The target is a RusA family crossover junction endodeoxyribonuclease: MSVRRGKYVVANNADKLYSWRQDVAARALEHLPESWNKEAPVSLRCEFVFPRPKGHFSTAKGRTHETVPSAPIHHIVPPDNDKLVRAVGDALSVTRAVLRDDSLIVSIHSLKRYARHDEPVGTTITVTALDS

The starting antibody Fv, with heavy and light chains each numbered sequentially: VH: EVQLVQSGAEVKKPGASVKVSCKASGYNVSYRGMHWVRQAPGQGLEWIGYILPILGRITYRRKFQGRVTMTADTSTSTVYMELSSLRSEDTAVYYCARFKGGHSALAYWGQGTLVTVSS VL: DVQVTQSPSSLSASVGDRVTITCRSSQSLLNVLGKNLLSWYLHKPGKAPQLLIYEASNRASGVPDRFSGSGSGTDFTLTISSLQPEDFATYYCQQSFSDPWTFGQGTKVEIK

A model of the two together, with the target as the first chain:
């Protein structure tokens, strides 16, 4: 089961984090397979795609989609990847309908990065049921 | 199997309210969003909104904001849509519909409820 | 809000004809998983709408092979390869990419 959330996580206050978690939970329930087993162990894959600041781009005409040499390749500013993953785990377990408990997550792969040229920002969450 | 059974046809006067029920079977109504869609005579399908009971999450199309209320009674597996301040243009067949997981589409539909608003 | 617009608004056809209906979205419906969140429905008076195609190109269960969907991004097509008597109906596209969900205005397929 894979779910997508179109907004990146904003970790600046509890109200925005709560709203983001509610959206993830709703999307997960909407995409939940008809025969999903909420008791099964799962692997979790997350990809957090953030907007690149405008200051990272060239101002040269015809090249404004190119990053400047001083722009970092990786997303090395807050929010922290482990905090993003925790927020996903909480969202998937809040109703006990997608995951009965987040202890069922036995493996995690997570990447936070900047969007590529013309790539939409957002979060992709893949929850894969494992054989028990 | 998933079944959605709606309440019967209604005739209302302008200014009144109508409450249409949608009884769900074959799944837990709390865990799935229930959508409402209508079709006025000679018009296309129009999405009204949805309710996801376990999260208390409700979204109404802006056009209906302030006149529509969606509720769920999980003990009877029934979802309701109430439309107030009825006008003649609210005459339509109203459908409840459910999203099928893994399809991103409304696969399950109630039989429809005709609401007639006449002076 | 994301708008979807169908063309044509109506058409006349005979049994056995190939029918093509288009749907255009005001923005891309392609999500990051590579899925196009556009569906097609068939609707007859007095009956509930019936899902025909989900995610642009997948036939729903029980839908005959003569129905096919194609397209990506903003441009989508429903094709009926050989029109049958039961296919005279109104067809709607619908985006489920973002709230509010929106339907096209419909395409009425009438017997010639």
């Amino acid at each position: 089961m894979s779910v997508r959330r179109g907004k990146y996580v904003v970790a600046n206050n509890a109200d925005k984090l709560y709203s983001w978690r509610q959206d993830v939970a709703a999307r997960a329930l909407e995409h939940l397979p008809e025969s999903w087993n909420k008791e099964a162990p799962v692997s979790l894959r997350c990809e957090f795609v953030f907007p690149r600041p405008k200051g990272h781009f060239s101002t040269a005409k015809g090249r404004t989609h190119e990053t400047v040499p001083s722009a970092p390749i990786h997303h090395i500013v807050p929010p922290d990847n482990d905090k993003l993953v925790r927020a996903v785990g909480d969202a998937l377990s809040v109703t006990r309908a997608v995951l009965r408990d987040d202890s069922l997550i036995v493996s995690i792969h997570s990447l936070k990065r900047y969007a590529r040229h013309d790539e939409p920002v957002g979060t992709t969450i893949t929850v894969t049921a494992l054989d028990s | 199997e998933v079944q959605l059974v709606q309440s019967g046809a209604e005739v209302k006067k302008p200014g009144a309210s109508v409450k249409v029920s949608c009884k769900a079977s074959g799944y837990n109504v709390s865990y799935r969003g229930m959508h409402w869609v209508r079709q006025a005579p000679g018009q296309g399908l129009e999405w009204i909104g949805y309710i996801l009971p376990i999260l208390g999450r409700i979204t109404y199309r802006r056009k209906f904001q302030g006149r529509v209320t969606m509720t769920a009674d999980t003990s009877t597996s029934t979802v309701y849509m109430e439309l107030s301040s009825l006008r003649s243009e609210d005459t339509a067949v109203y459908y409840c519909a459910r999203f099928k997981g893994g399809h991103s589409a409304l696969a399950y539909w109630g039989q429809g409820t005709l609401v007639t608003v006449s002076s | 809000d994301v708008q979807v617009t169908q063309s044509p608004s109506s058409l006349s056809a005979s049994v056995g004809d190939r029918v093509t209906i288009t749907c255009r979205s005001s923005q891309s419906l392609l999500n990051v998983l590579g899925k196009n969140l556009l569906s097609w429905y068939l609707h007859k008076p007095g009956k509930a709408p019936q899902l025909l195609i989900y995610e642009a190109s997948n036939r729903a269960s029980g839908v005959p092979d003569r129905f096919s969907g194609s397209g990506s991004g903003t441009d989508f097509t429903l094709t009926i390869s050989s029109l049958q008597p039961e296919d005279f109906a109104t067809y709607y596209c619908q985006q489920s990419f973002s709230d509010p969900w929106t339907f096209g205005q419909g395409t009425k397929v009438e017997i010639k």

Every structure and binding effect described here is predicted by computation, not measured.

What happens with heavy Ile54Leu and Phe99Thr? Ile54, in CDR-H2, rests against target Thr95, and Phe99, in CDR-H3, against target Glu30.

Result: Predicted affinity is lower, so the starting design remains the parent, the best design so far. Leu54 keeps target Thr95 and adds Leu29, while Thr99 only grazes target Glu30. The lost packing may outweigh the gain, but this step cannot separate the swaps.

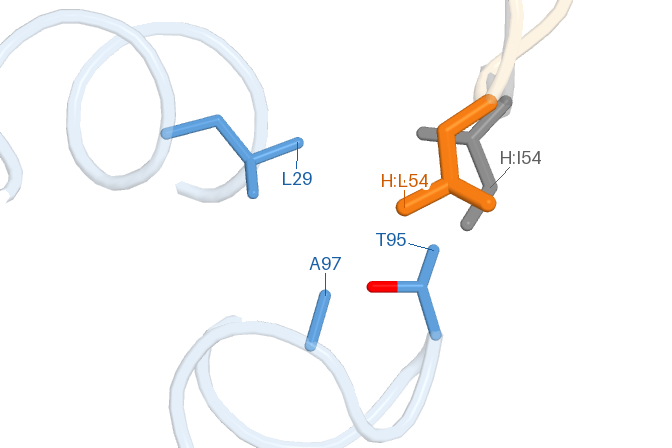
Heavy Ile54Leu, with the old side chain gray, the new one orange, and target Leu29, Thr95 and Ala97 blue. Each close-up shows one of several predicted models, with close polar atoms joined by dashes; the text counts only contacts that most of the models share.

What does heavy Tyr50Asn do? This CDR-H2 tyrosine just brushes target Glu30.

Result: Predicted affinity is about the same, and the parent stays. Asn50 makes no lasting target contact, which suggests that the ring contributes little here.

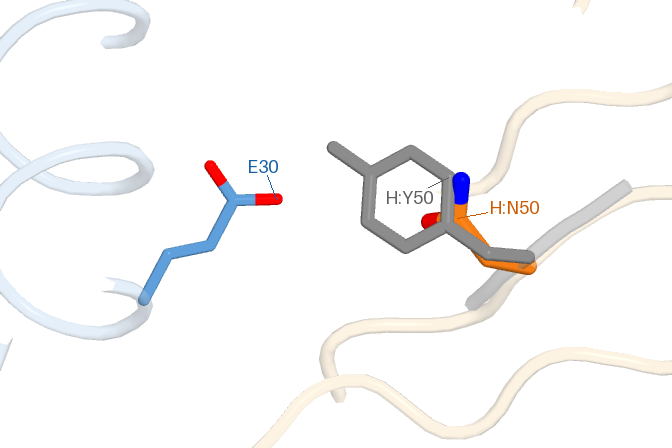
Heavy Tyr50Asn beside target Glu30.

How do heavy Tyr31Ile and light Asp99Leu fare together? Tyr31, in CDR-H1, leans on target Ala97, while Asp99, in CDR-L3, has no persistent target contact.

Result: The variant is predicted to bind far more tightly and becomes the parent. Heavy Ile31 still meets target Ala97, and light Leu99 still has no steady partner, so the contacts do not explain the gain. A compact side chain may fit better against alanine, or removing a negative charge may help near an acidic site.

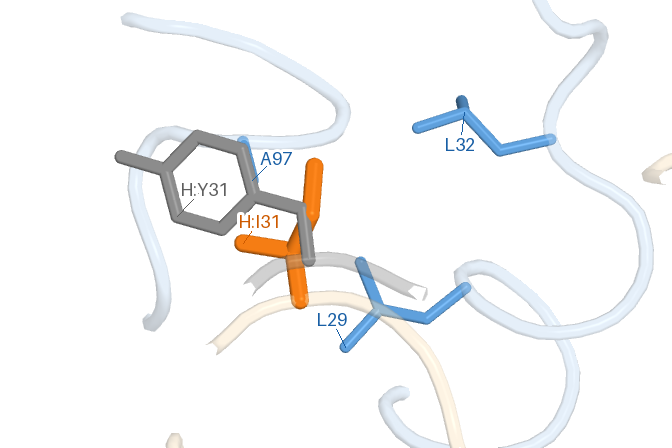
Heavy Tyr31Ile with target Leu29, Leu32 and Ala97.

What about heavy Gly33Tyr? This CDR-H1 glycine has no side chain and no consistent contact with the target.

Result: The swap is predicted to stabilize the complex and is carried forward. Tyr33 hydrogen-bonds to the backbone of target Ala26 and lies against Glu30, although heavy Arg32 loses its salt bridge to target Glu34. Tyrosine probably fills unused space along the target helix, with the ring supplying surface and the hydroxyl an anchor.

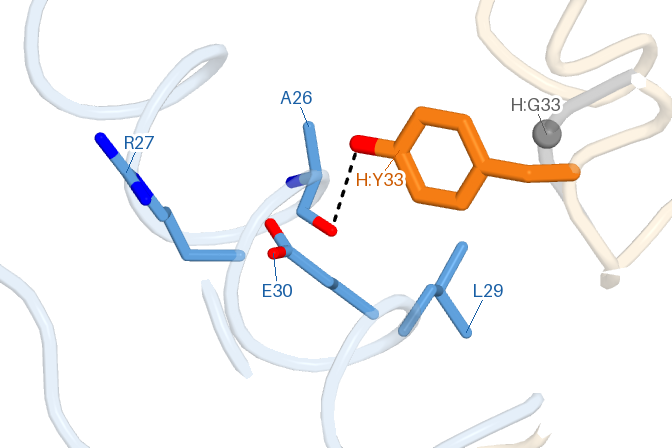
Heavy Gly33Tyr with target Ala26, Arg27, Leu29 and Glu30.

What follows from heavy Arg32Phe and Leu55Gln? Arg32, in CDR-H1, hydrogen-bonds to the backbone of target Leu32 and Pro33 and rests on that leucine. Leu55, in CDR-H2, covers target Ala25, Ala26 and Thr95.

Result: The pair comes out far behind in the prediction and is dropped. The antibody docks differently, with Phe32 against target Ala26, Leu29 and Glu30, and Gln55 hydrogen-bonding to target Arg96 and the backbone of Val94. Losing arginine's hydrogen bonds, leucine's nonpolar fit, or both probably undermines the earlier arrangement.

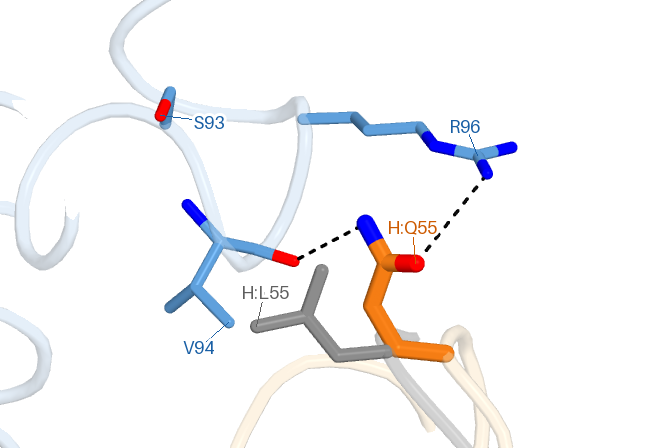
Heavy Leu55Gln with target Ser93, Val94 and Arg96, the old binder overlaid on the new pose.

What if heavy Leu55Tyr accompanies heavy Ser104Tyr? Leu55 sits on target Ala25, Ala26 and Thr95, while Ser104, in CDR-H3, scarcely reaches target His31.

Result: This design is predicted to bind more weakly, so the parent stands. Tyr55 keeps leucine's partners, and Tyr104 packs against and hydrogen-bonds to target Glu30 and His31. Heavy Ile31, Arg32 and Tyr33 also gain interactions, so the contacts alone do not account for the loss. The larger rings may crowd the interface or bury polar groups at a cost.

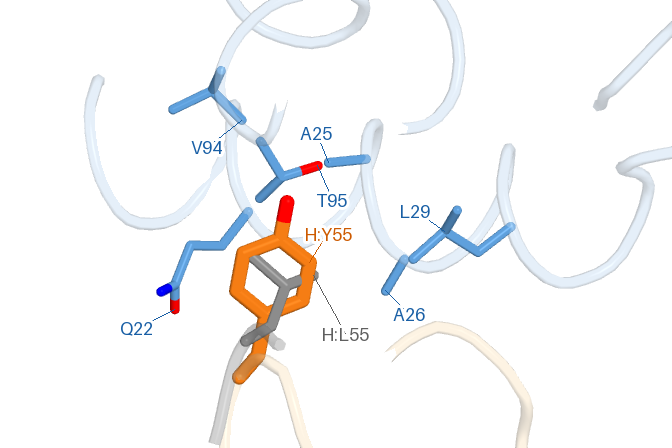
Heavy Leu55Tyr among target residues including Ala25, Ala26 and Thr95.

How does the complex respond to heavy Arg98Phe and Gly101Thr, both in CDR-H3? Arg98 forms a salt bridge with target Glu34, and Gly101 skims target Glu30, His31, Leu32 and Glu34.

Result: Predicted affinity is much lower, and neither swap is kept. The variant cannot be placed reliably, so its contacts are unknown. Phenylalanine cannot replace the salt bridge, and threonine may not fit where glycine passes close to the target.

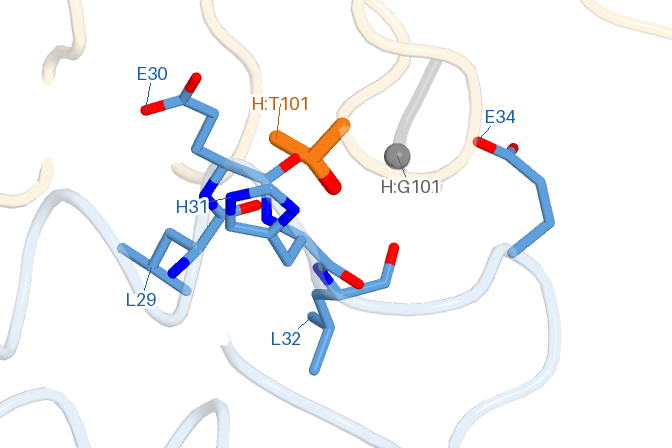
Heavy Gly101Thr overlaid on the parent's pose, near target Glu30, His31, Leu32 and Glu34.

What do heavy Arg32Asn and Arg98Leu do? Arg32 holds the backbone of target Leu32 and Pro33, and Arg98 pairs with target Glu34.

Result: The swaps are predicted to destabilize the complex greatly and are discarded. No dependable structure emerges. Both replacements are shorter and uncharged, so they probably lack the reach and attraction needed for this target loop.

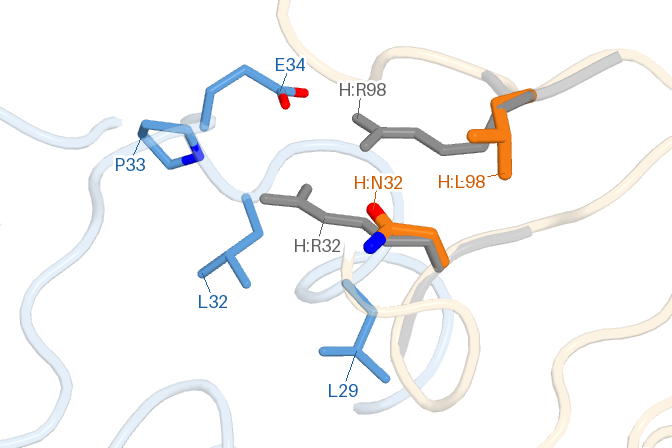
Heavy Arg32Asn and Arg98Leu overlaid on the parent's pose, with target Leu29, Leu32, Pro33 and Glu34.

And heavy Ile31Trp with Arg32Phe? Ile31 touches target Ala97, while Arg32 bonds to the backbone of target Leu32 and Pro33.

Result: The parent stays, as the variant falls far behind in the prediction, with an uncertain docking position. Phenylalanine cannot donate arginine's hydrogen bonds, and tryptophan may be too bulky beside target Ala97. Either could be responsible.

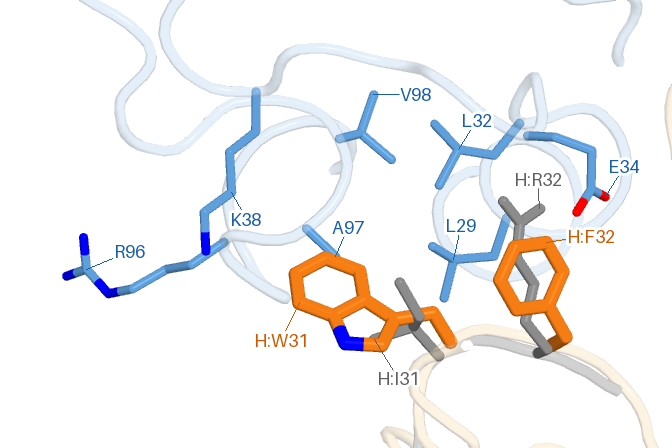
Heavy Ile31Trp and Arg32Phe overlaid on the parent's pose, near target Leu29, Leu32, Glu34 and Ala97.

What is the effect of heavy Arg98Asn and Tyr108Lys? Arg98 makes its salt bridge to target Glu34, which Tyr108, also in CDR-H3, touches only faintly.

Result: The variant is predicted to bind much more weakly and is set aside. Neither new residue steadily engages the target. Heavy Leu55 and Arg57 pick up contacts, but heavy Arg32, Tyr33 and Lys100 lose some. The missing salt bridge is a plausible cause, and the new lysine does not restore it.

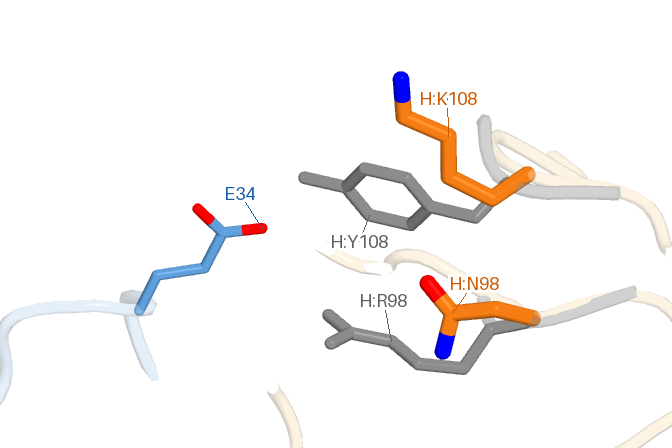
Heavy Arg98Asn and Tyr108Lys with target Glu34.

What comes of heavy Ser30Ala, in CDR-H1, and heavy His103Glu, in CDR-H3? Neither original residue keeps in contact with the target.

Result: The step comes out about level in the prediction, leaving the parent unchanged. The new residues find no steady partners either, which probably explains the tolerance.

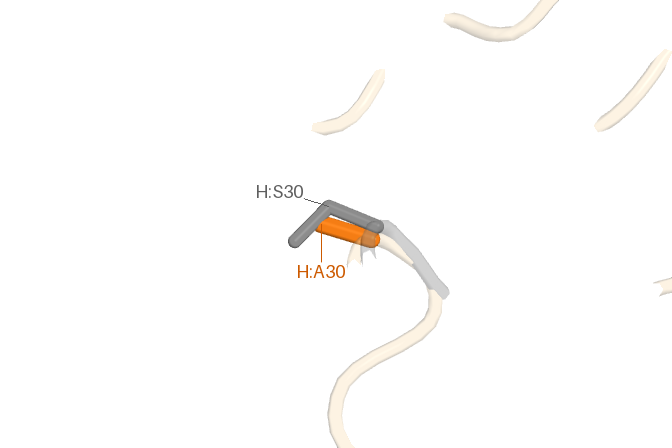
Heavy Ser30Ala, with no target residue near enough to draw.

How about heavy Arg32Met and Leu55Ile? Arg32 grips the backbone of target Leu32 and Pro33, and Leu55 lies over target Ala25, Ala26 and Thr95.

Result: Predicted affinity is far lower, and the parent is retained. The modelled complex is too uncertain to assign contacts. Methionine is long but lacks arginine's hydrogen-bond donors, and isoleucine branches closer to the backbone than leucine, so either polar bonding or shape could be at fault.

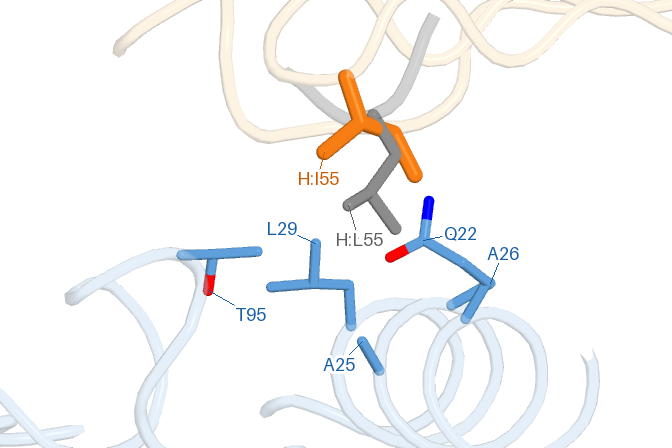
Heavy Leu55Ile overlaid on the parent's pose, near target Ala25, Ala26, Leu29 and Thr95.

What happens with heavy Phe99Leu and Ser104Ile? Phe99 presses on target Glu30, and Ser104 has only a glancing contact with target His31.

Result: Predicted affinity is higher, and both swaps pass into the parent. Leu99 hardly reaches target Glu30, but Ile104 settles against both Glu30 and His31. Heavy Gly102 gains a backbone-to-backbone hydrogen bond with target Leu32, and heavy Tyr33 meets target Leu29, while heavy Lys100 leaves target Glu34. Isoleucine may take over the packing that phenylalanine supplied, though neither swap is tested alone.

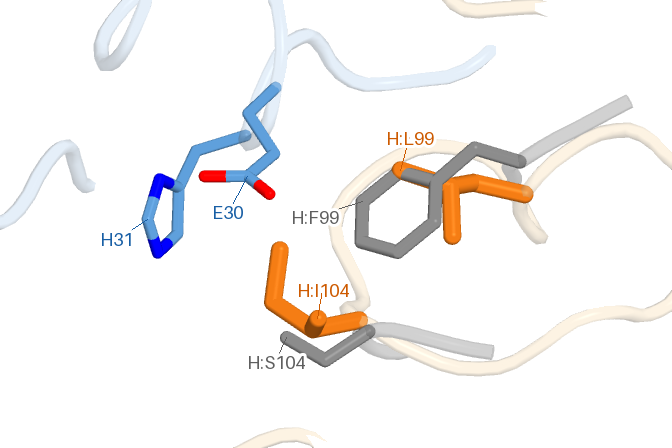
Heavy Ser104Ile and Phe99Leu with target Glu30 and His31.

How do heavy Leu52Trp and Leu55Phe compare with the parent? In CDR-H2, Leu52 contacts target Ala26 and Leu29, and Leu55 contacts target Ala25, Ala26 and Thr95.

Result: They are predicted to destabilize the complex severely and are not kept. Trp52 adds target Glu30, while Phe55 trades target Thr95 for Leu29. Heavy Tyr33 shifts its hydrogen bond from the backbone of target Ala26 to Glu30, and heavy Arg32 stops packing against target Leu32. The large rings probably disturb their neighbours' fit.

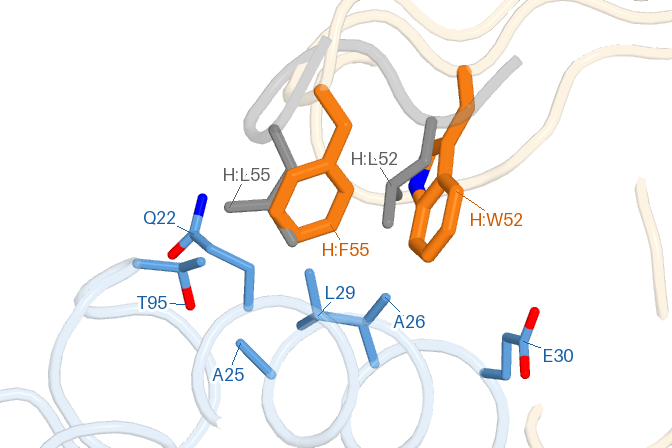
Heavy Leu55Phe and Leu52Trp near target Ala25, Ala26, Leu29, Glu30 and Thr95.

What does heavy Leu55Lys do by itself? The leucine rests on target Ala25, Ala26 and Thr95.

Result: The design is predicted to bind far more weakly, so the parent stays. No trustworthy placement is found. This largely nonpolar patch probably offers nothing to offset the cost of burying lysine's charge.

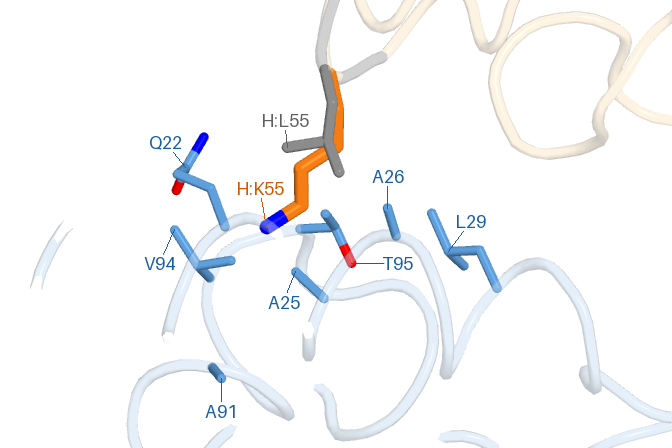
Heavy Leu55Lys overlaid on the parent's pose, near target Ala25, Ala26, Leu29 and Thr95.

The best design overall carries heavy Tyr31Ile, Gly33Tyr, Phe99Leu and Ser104Ile with light Asp99Leu, and comes out far ahead of the start in the prediction: VH: EVQLVQSGAEVKKPGASVKVSCKASGYNVSIRYMHWVRQAPGQGLEWIGYILPILGRITYRRKFQGRVTMTADTSTSTVYMELSSLRSEDTAVYYCARLKGGHIALAYWGQGTLVTVSS VL: DVQVTQSPSSLSASVGDRVTITCRSSQSLLNVLGKNLLSWYLHKPGKAPQLLIYEASNRASGVPDRFSGSGSGTDFTLTISSLQPEDFATYYCQQSFSLPWTFGQGTKVEIK

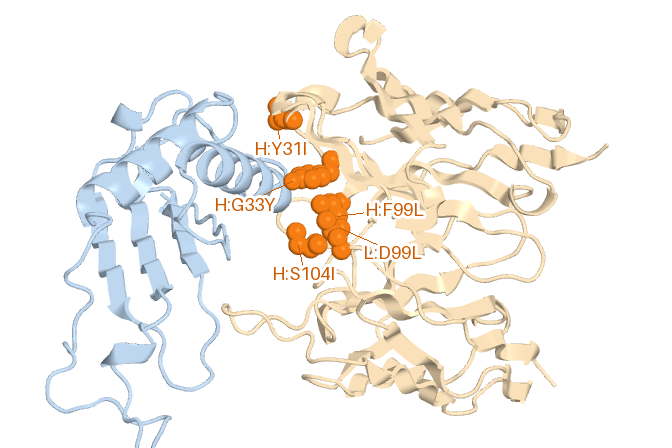
The final complex, with the target pale blue, the binder pale orange and side chains that differ from the start as orange spheres.

What does this target want from a binder? The predictions favor a heavy chain that fits closely along target Ala25 to His31 and makes polar bonds to the loop that follows. On the helix, they favor tyrosine at heavy 33, the only gain traced to a single swap, and leucines at heavy 52 and 55. Heavy Ile31 against target Ala97 and heavy Ile104 against target Glu30 and His31 belong to favored pairs, so their own shares are uncertain. On the loop, the predictions favor heavy Arg32 for backbone hydrogen bonds and heavy Arg98 for the salt bridge to target Glu34, with heavy Gly101 and Gly102 bonding through their backbones. Heavy Ile54 on target Thr95 and heavy Arg57, never varied, on target Asp23 complete the modelled interface.

The predictions argue against lysine at heavy 55 and, from paired swaps only, against replacing heavy Arg32 or Arg98 or putting large rings at heavy 52 and 55. Extra contacts alone do not guarantee higher predicted affinity.